Design review of an antibody Fv against an Alicyclobacillus glutaredoxin family protein

A cysteine, the first of a Cys-x-x-Cys motif, marks one edge of this site on a glutaredoxin family protein from Alicyclobacillus. The site continues across a loop to the lysine-rich end of a helix and a nearby strand. All structures here are computed, and effects on binding are judged by a model's score for the interface, with nothing measured.

Target sequence: MSSNPRVVVYSSPTCSDCNAGKKFLTEHNIDYVDHDVSQQSEADALKKLTGKSIVPTFVINDKILYGFAASREEIEGLLLKSRS

Starting Fv: VH: QVQLVQSGAEVKKPGASVKVSCKASGYTFTDYHIHWVRQAPGQGLEWMGTIYPRIGHINYAQKFQGRVSMTRDTSTSTVYMELSSLRYEDTAVYYCAREEIDDGLYSSPYAYDYFEYWGQGTLVTVSS VL: QSVLTQPASVSGSPGQSITISCTGTSSGNGKIKFVSWYQQHPGKAPKLMIYEVSKRPSGVSSRFSGSKSGNTASLTISGLQAEDEADYYCFSELSIDRAVFGGGTKLTVL

Co-folded model of the target and the binder:
């Protein structure tokens, strides 16, 4: 839908903050694309996209947010604020 | 080899705006964040914000939110910092600095920013 | 005032060692994880001396060393020389929109 945000997550399977963020998305029925940066091509893509190597990195409607715990309030605002 | 060359000194009146340029050379411009740092006469360094030139992603220091604008032109490898509604206390030397990249993977956005390459500084004087 | 606290000044004689401290807050957004240190001579841009707490860039003298204990980072300059007289700043990124320099320390070589 045009009102649904596009959500992409760059994550690592061993990253607890990544897993918390993905759990949050799943619990709120938010579709997302996961890029597993344990694969070098995905790590390279993250570095090229952001200039940083931070996981998790969320891309929501072209807005880039670093860390789930650190960005939780803003993520909630972008994804839960006005869903109709 | 890596160089950041800034525009020349400026004198402005209170209420005006100033736009400082920082031209990068000797590296892939779009791969590195550029930060802006200022220093008032006799004072310490004050971080103003950062831009990632590939996509124009920006983080501004809270103090400057609403008055600062950072842009870039990838065709000229140049970043710009514009400060509006100038006050006497905005008199300072303004520096651009390149954030270094390392190969680490970090689960904290607070980790590893440091600046090996700096511009020469641009003096902006606000006076009536 | 910066959340990274440095002494306003330190002094030493040639040949001595001195230490400059940089202390964050013990909680919240003021905790130091990593720090870099910058030397600034009058009229010059800052120069990176230490990054990631204790690493030296190529070309920086081994007289400069860095360490961290708890929430205090330290820059140590051994074998103090006249050219070490400068201002020194610590820097840490404390949050997404809060990268912070310490207030600076003026080192005088007597």
């Amino acid at each position: 839908m045009s009102s649904n945000p596009r959500v992409v997550v760059y994550s690592s399977p061993t990253c607890s903050d990544c897993n918390a963020g993905k759990k949050f998305l799943t619990e709120h029925n938010i579709d997302y694309v996961d890029h597993d940066v344990s694969q070098q091509s995905e790590a390279d893509a993250l570095k090229k996209l952001t200039g940083k190597s931070i996981v998790p990195t969320f891309v929501i409607n072209d807005k880039i947010l670093y860390g789930f715990a650190a960005s939780r309030e803003e993520i909630e605002g972008l994804l839960l604020k006005s869903r109709s | 080899q890596v160089q950041l060359v800034q525009s020349g000194a400026e004198v402005k009146k209170p209420g005006a705006s100033v736009k400082v340029s920082c031209k990068a050379s000797g590296y892939t411009f779009t791969d590195y964040h550029i930060h802006w740092v200022r220093q008032a006469p006799g004072q310490g360094l004050e971080w103003m914000g950062t831009i990632y030139p590939r996509i124009g992603h920006i983080n501004y220091a809270q103090k400057f939110q609403g008055r600062v604008s950072m842009t870039r032109d990838t065709s000229t490898s140049t970043v710009y910092m514009e400060l509006s509604s100038l006050r006497y206390e905005d008199t300072a030397v303004y520096y651009c600095a390149r954030e270094e990249i390392d190969d680490g993977l970090y689960s904290s956005p607070y980790a590893y920013d440091y600046f090996e390459y700096w511009g020469q500084g641009t003096l902006v004087t606000v006076s009536s | 005032q910066s959340v990274l606290t440095q002494p306003a000044s330190v002094s030493g004689s040639p040949g001595q060692s001195i230490t400059i401290s940089c202390t964050g807050t013990s909680s919240g957004n003021g905790k130091i994880k990593f720090v870099s240190w910058y030397q600034q001579h009058p009229g010059k841009a800052p120069k990176l001396m230490i990054y990631e707490v204790s690493k030296r860039p190529s070309g920086v003298s081994s007289r400069f060393s860095g360490s961290k204990s708890g929430n205090t980072a330290s820059l140590t300059i051994s074998g103090l020389q006249a050219e070490d007289e400068a201002d020194y700043y610590c820097f840490s990124e404390l949050s997404i929109d809060r990268a912070v320099f310490g207030g600076g320390t003026k080192l005088t070589v007597l």

Numbering is sequential along each chain. Binder residues are marked VH or VL, and unmarked residues belong to the target. At the start, VH CDR-H1 and CDR-H2 meet the helix end, while CDR-H3 runs along the loop from Lys52 to Val55. Each trial is compared with the working design, the best so far.

Trial 1. VH Tyr52→Met/Ile55→Val changes CDR-H2, where the tyrosine hydrogen-bonds to the backbone of Lys48 and Gly51 and rests against Leu49, Thr50 and Gly51. The isoleucine only grazes Leu49 and Ile64. Predicted binding is much weaker, and the model cannot place the Fv reliably. Methionine has neither ring nor hydroxyl, a likely cause, though the two mutations are not separated.

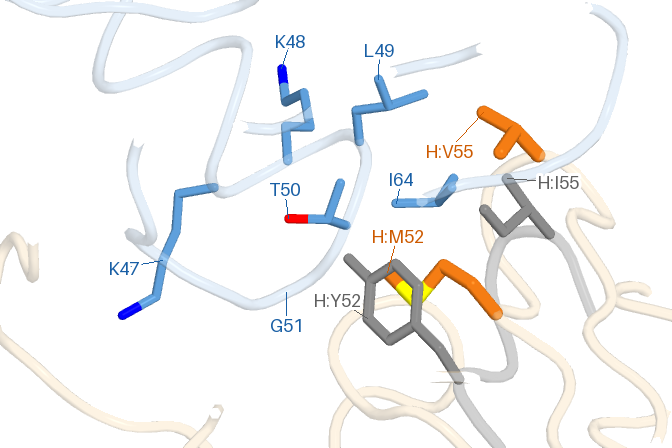
VH Tyr52→Met/Ile55→Val near Lys48, Gly51 and Ile64, with old side chains gray, new ones orange and target residues blue. Dashes in these pictures mark polar contacts in a single prediction; the discussion ignores those that don't recur across predictions.

Trial 2. In VH His33→Thr/Leu105→Arg, the CDR-H1 histidine bonds to the Thr50 backbone and contacts Gly51 and Lys52, while the CDR-H3 leucine lies against Val37, Ser53 and Val55. The predicted effect is strongly negative, with no dependable binding mode. Threonine may be too short to reach the backbone, and arginine would bring charge among the valines.

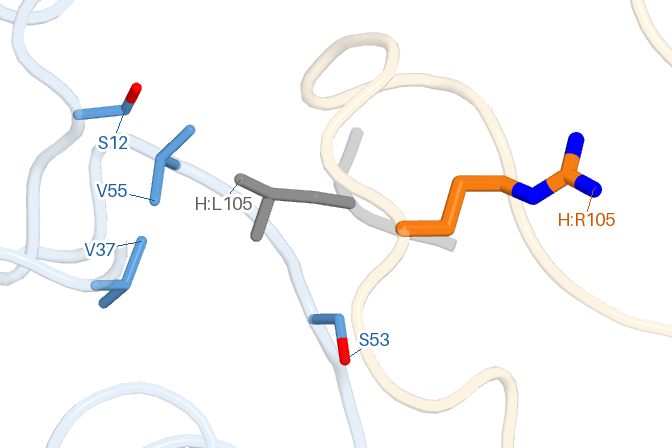
VH Leu105→Arg beside Val37, Ser53 and Val55.

Trial 3. VH Asp103→Asn with VL Ile96→Leu alters a salt bridge to Lys47 and a faint CDR-L3 contact with Tyr66. The score is essentially level, and the working design stays. Asparagine hydrogen-bonds to Lys47, and the leucine finds no lasting partner. A neutral polar group appears able to stand in for this charge.

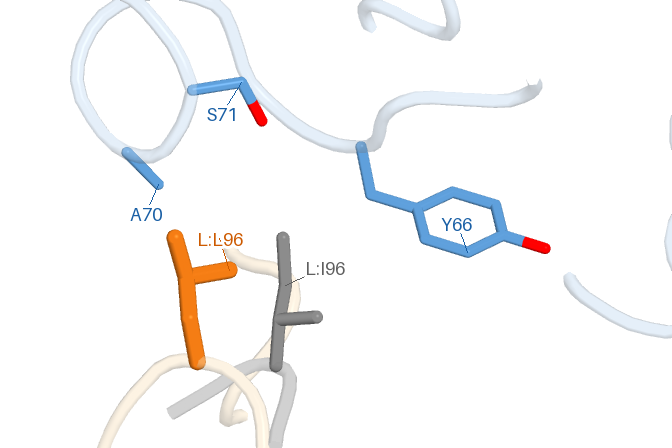
VL Ile96→Leu near Tyr66 and Ala70.

Trial 4. VH His33→Leu/Ser107→Leu replaces the histidine bonded to Thr50 and a CDR-H3 serine that brushes Cys15 and Val55. The variant is far inferior by the score, and its placement is uncertain. Leucine cannot supply the histidine's hydrogen bond, which may matter, but the second mutation could share the cost.

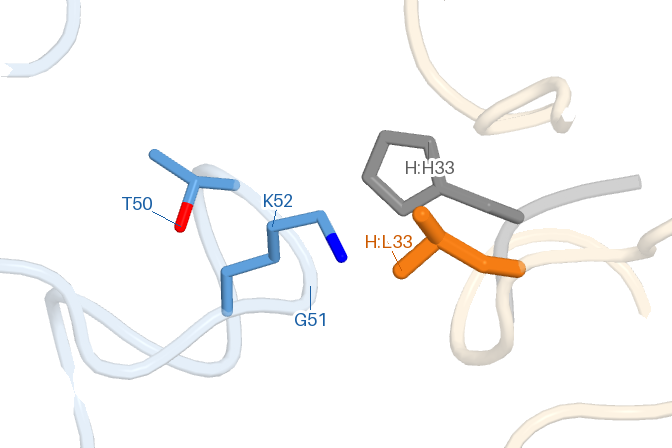
VH His33→Leu beside Thr50, Gly51 and Lys52.

Trial 5. VH Ser107→Tyr with VL Gly28→Asn changes the same serine and a CDR-L1 glycine that has no stable target contact. Predicted binding is about the same, so neither is kept. The tyrosine settles against Cys15 and Val55, VH Tyr106 adds contact with Ser53, and the asparagine stays unengaged. A ring evidently fits here, although extra contact does not guarantee a gain.

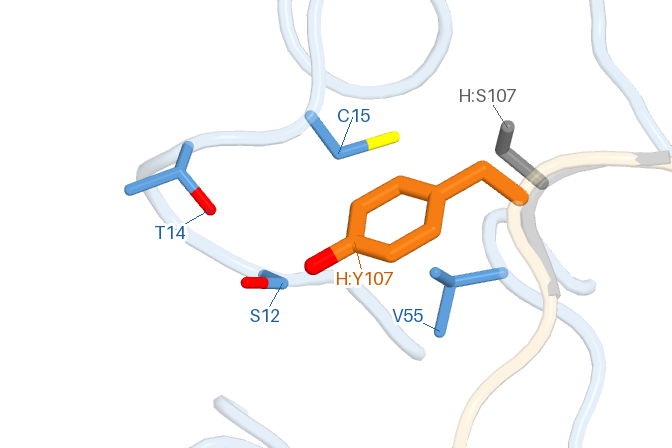
VH Ser107→Tyr near Ser12, Thr14, Cys15 and Val55.

Trial 6. VH Arg54→Thr/Tyr106→Leu replaces an arginine that bonds to the Lys48 backbone, despite sitting near that lysine's like charge, and a tyrosine whose main chain pairs with Ser53 and Val55. The predicted effect is heavily negative, leaving no credible complex. Losing the arginine's hydrogen bond may outweigh any relief of repulsion, or the tyrosine may help shape CDR-H3.

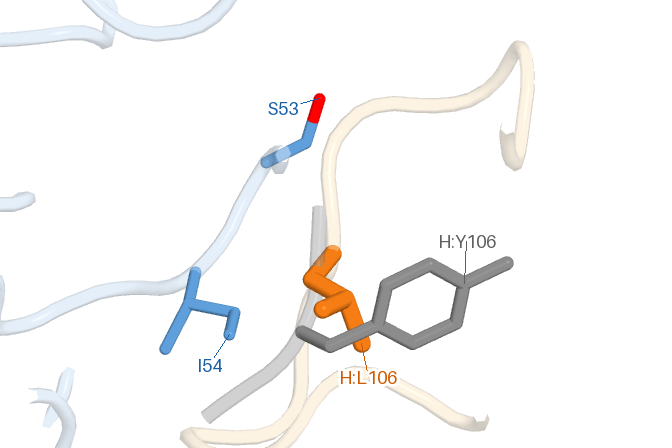
VH Tyr106→Leu beside Ser53 and Ile54.

Trial 7. VH His57→Lys/Leu105→Ile changes a CDR-H2 histidine that skims Ile64 and Tyr66, and the leucine against Val37, Ser53 and Val55. The pair is superior by the score and becomes the working design. Lysine still only skims the strand, while isoleucine keeps the valines and lets go of Ser53. Its branched shape may suit them, but the contacts do not clearly explain the gain.

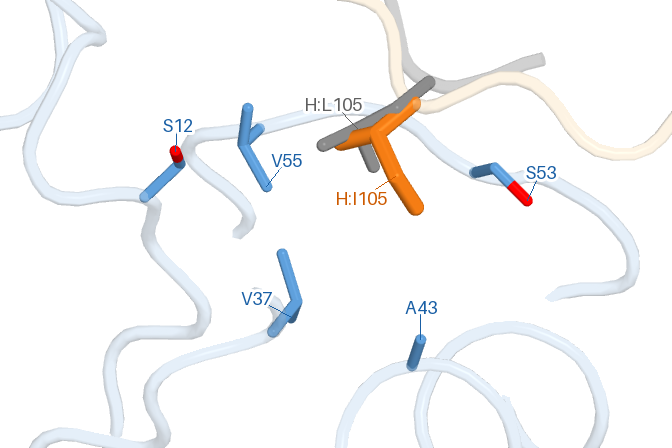
VH Leu105→Ile near Val37, Ser53 and Val55.

Trial 8. VH Tyr52→Lys/Gly104→Arg replaces the tyrosine, now bonded to the backbone of Lys47, Lys48 and Gly51, and a CDR-H3 glycine lightly touching Ser53. Predicted binding becomes far weaker, and no pose is trustworthy. Losing the tyrosine is again a plausible cause, perhaps compounded by positive charge near the target's lysines.

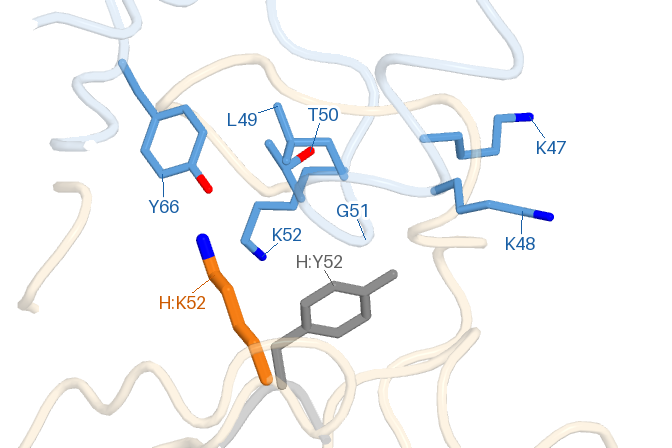
VH Tyr52→Lys, laid onto the earlier design's pose, near Lys47, Lys48 and Gly51.

Trial 9. VH Tyr52→Trp/Tyr106→Phe swaps the tyrosine at the helix end and the one paired with Ser53 and Val55 for other aromatics. By the score the result is far inferior, with no convincing placement. Both hydroxyls disappear and tryptophan adds bulk, suggesting that aromatic character alone is insufficient at one or both positions.

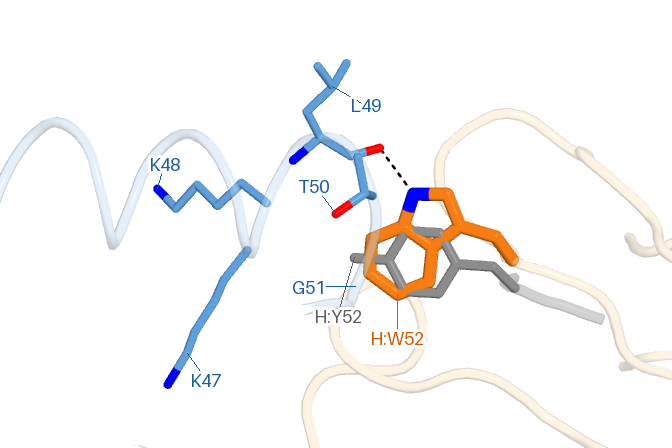
VH Tyr52→Trp beside the stretch from Lys47 to Gly51.

Trial 10. VH Gly104→Pro/Pro109→His changes the glycine near Ser53 and a CDR-H3 proline resting on Tyr66. The predicted effect is sharply negative. The Fv shifts, both new residues make only glancing contacts, VH Ile105 leaves the valines, and VH Tyr106 loses its backbone bond to Ser53. Adding one proline and removing another probably reshapes CDR-H3.

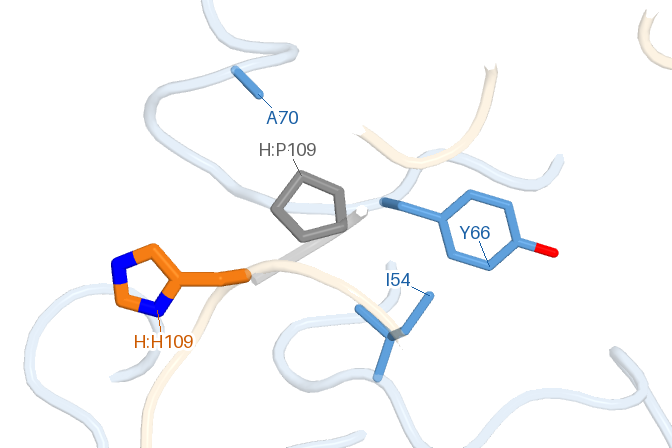
VH Pro109→His near Ile54, Tyr66 and Ala70.

Trial 11. VH Ile101→Gln/Gly104→Lys replaces a CDR-H3 isoleucine lying against Lys47 and the same glycine beside Ser53. Predicted binding is stronger, and both mutations are carried forward. Glutamine keeps the Lys47 contact and hydrogen-bonds to the Gly51 backbone, the new lysine stays peripheral, and VH Lys57 closes on Ile64. An amide plausibly suits this exposed backbone, though its share of the gain is unknown.

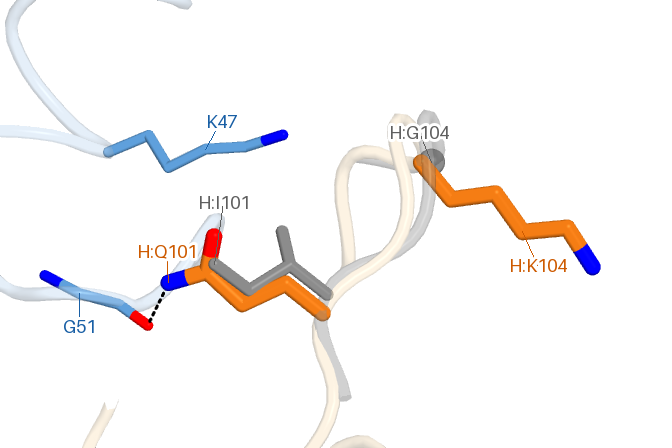
VH Ile101→Gln/Gly104→Lys near Lys47 and Gly51.

Trial 12. VH Ile105→Phe/Ser107→Leu enlarges the residue on Val37 and Val55 and the serine at the fringe of Cys15. The variant proves far inferior by the score. Phenylalanine additionally reaches Ala43, Leu46 and Ser53, and leucine meets Cys15, but VH Gln101 loses its bond to Gly51. The added bulk may push CDR-H3 out of position.

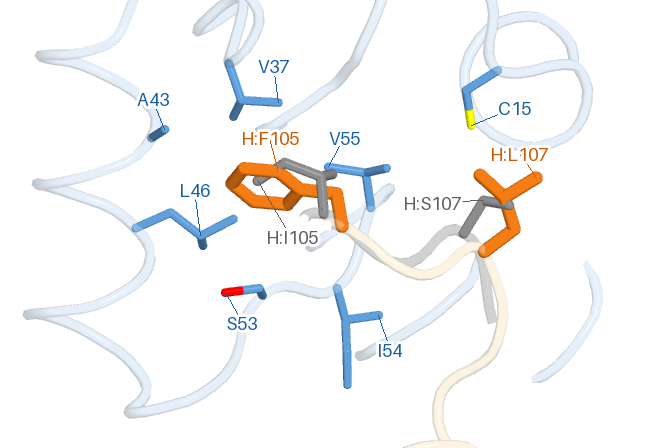
VH Ile105→Phe/Ser107→Leu among Cys15, Val37, Ala43, Leu46 and Val55.

Trial 13. VH Ser107→Phe/Ala111→Tyr changes the serine near Cys15 and Val55 and a CDR-H3 alanine with no regular partner. The predicted effect is positive, and the working design takes both. Phenylalanine covers Ser12, Thr14, Cys15 and Val55, while tyrosine meets Ile54. VH Ser108 gains a backbone bond to Val55 and VH Lys57 reaches Tyr66, although VH Pro109 leaves Tyr66 and Ala70. Burying more nonpolar surface probably helps, but given trial 5, a ring at VH 107 may not suffice alone.

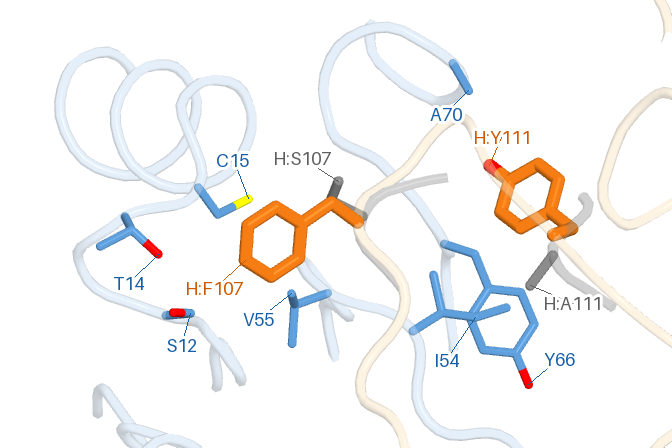
VH Ser107→Phe/Ala111→Tyr near Ser12, Thr14, Cys15, Ile54 and Val55.

Trial 14. VH Ser108→Tyr with VL Phe34→Tyr replaces the serine whose backbone pairs with Val55 and a CDR-L1 residue without steady target contact. The design is superior by the score, so both are retained. VH Tyr108 keeps the pairing and lies across Ile54, Tyr66, Gly67 and Ala70. VH Tyr111 adds Lys52, while VH Tyr52 and VH Gln101 lose their bonds to Gly51. Since VL Tyr34 remains unengaged, covering this largely hydrophobic patch is the likelier explanation.

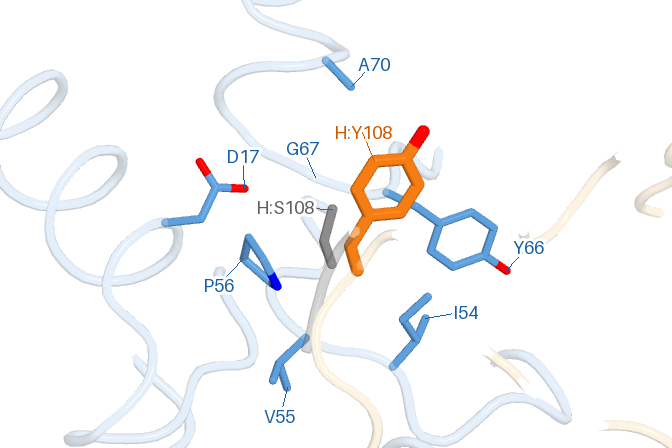
VH Ser108→Tyr near Ile54, Val55, Tyr66, Gly67 and Ala70.

Trial 15. VH Asp102→Gly/Phe107→Ser changes a CDR-H3 residue whose backbone bonds to Lys47 and the ring over Ser12, Thr14, Cys15 and Val55. Predicted binding is much weaker. Both replacements only brush the target, VH Gln101 leaves Lys47, and VH Lys57 leaves Tyr66. Glycine may loosen the loop while serine uncovers the cysteine patch.

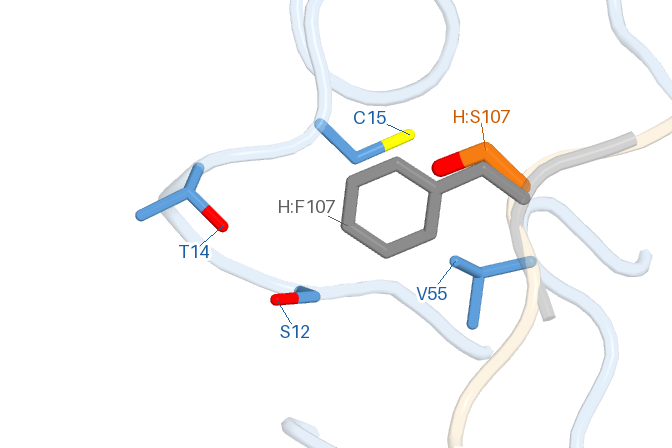
VH Phe107→Ser near Ser12, Thr14, Cys15 and Val55.

Trial 16. VH Tyr52→Glu/Tyr108→Glu replaces the tyrosine bonded to the Lys47 and Lys48 backbone and the one spanning Ile54 to Ala70. A large negative effect is predicted. Both glutamates make only marginal contact, and VH His33 slips from Gly51 and Lys52, although VH Asp103 forms a salt bridge with Lys47. Carboxylates probably suit neither backbone carbonyls nor hydrophobic surface, even with lysines nearby.

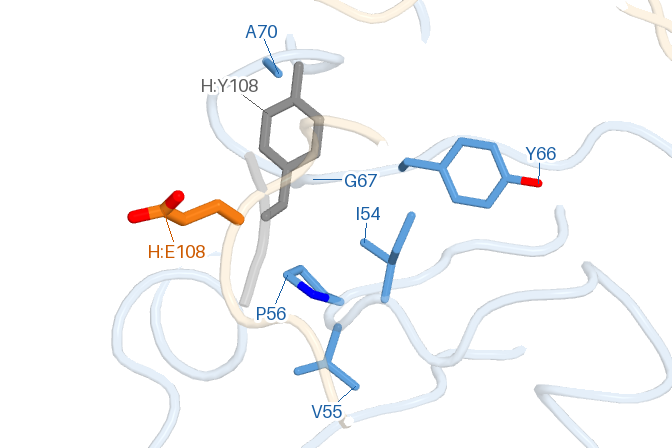
VH Tyr108→Glu near Ile54, Val55, Tyr66 and Ala70.

Trial 17. VH Asn59→His/Glu99→His alters Lys52's neighbors, a CDR-H2 asparagine that grazes it and a CDR-H3 glutamate that forms a salt bridge with it. The variant is inferior by the score. VH His59 makes no persistent contact and VH His99 merely skims Gly51, while VH Ile105 adds Ala43. The lost salt bridge is the likely cost.

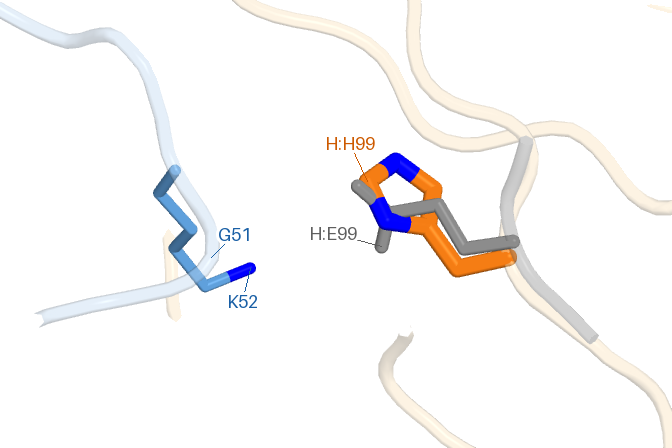
VH Glu99→His near Gly51 and Lys52.

Trial 18. VH Asp103→Thr/Phe107→Leu changes an aspartate now only lightly touching Lys47 and the ring over the cysteine patch. Predicted binding is weaker. Threonine stays just as peripheral, while leucine keeps Cys15 but gives up Ser12, Thr14 and Val55. It probably covers this surface less well than a flat ring.

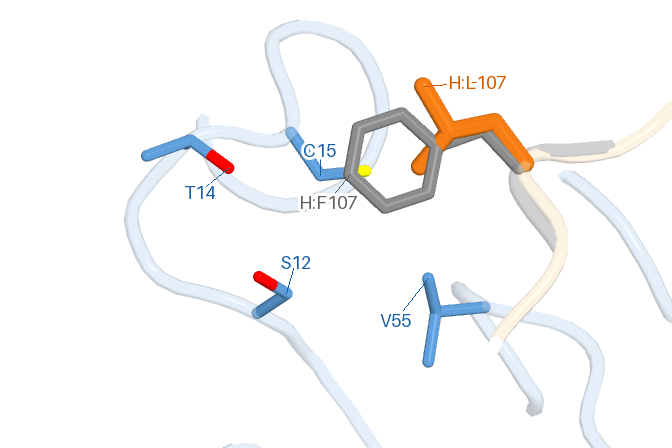
VH Phe107→Leu near Ser12, Thr14, Cys15 and Val55.

The best design is the one from trial 14, far superior to the start by the score and with a confidently predicted interface. It carries VH His57→Lys/Ile101→Gln/Gly104→Lys/Leu105→Ile/Ser107→Phe/Ser108→Tyr/Ala111→Tyr and VL Phe34→Tyr.

Final Fv: VH: QVQLVQSGAEVKKPGASVKVSCKASGYTFTDYHIHWVRQAPGQGLEWMGTIYPRIGKINYAQKFQGRVSMTRDTSTSTVYMELSSLRYEDTAVYYCAREEQDDKIYFYPYYYDYFEYWGQGTLVTVSS VL: QSVLTQPASVSGSPGQSITISCTGTSSGNGKIKYVSWYQQHPGKAPKLMIYEVSKRPSGVSSRFSGSKSGNTASLTISGLQAEDEADYYCFSELSIDRAVFGGGTKLTVL

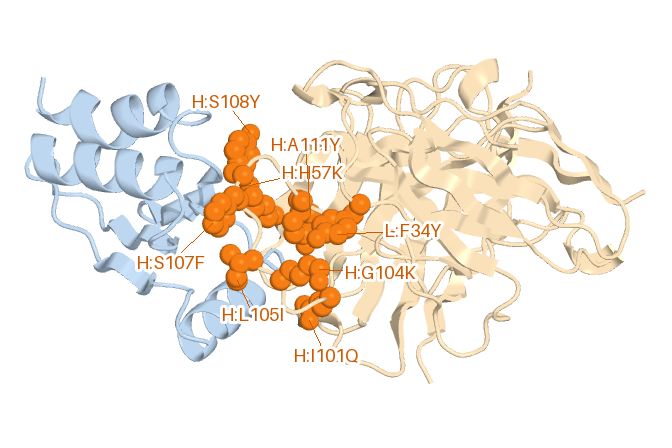
The final complex, with the target pale blue, the binder pale orange and side chains that differ from the start as orange spheres.

Every mutation was tested in a pair, so preferences at single positions are inferences. At the helix end, the predictions favor side chains that hydrogen-bond to the target's backbone: VH His33, Tyr52 and Arg54. They also favor VH Gln101 and Asp102 beside Lys47, and the acid VH Glu99 opposite Lys52, whereas the charge at VH 103 seems dispensable.

Along the loop, they favor backbone pairing through VH Tyr106 and Tyr108, with a medium aliphatic residue such as VH Ile105 on Val37 and Val55. Rings suit the surrounding surface: VH Phe107 over Cys15, VH Tyr108 across Ile54 and Tyr66, and VH Tyr111 against Lys52 and Ile54. VH Lys57 on Ile64 and Tyr66, and VL Ile96 on Lys52, Ile54 and Tyr66, complete the interface. The predictions argue against replacing VH His33 or Tyr52, moving prolines within CDR-H3, putting charge on the hydrophobic patches, enlarging VH 105 or shrinking VH Phe107.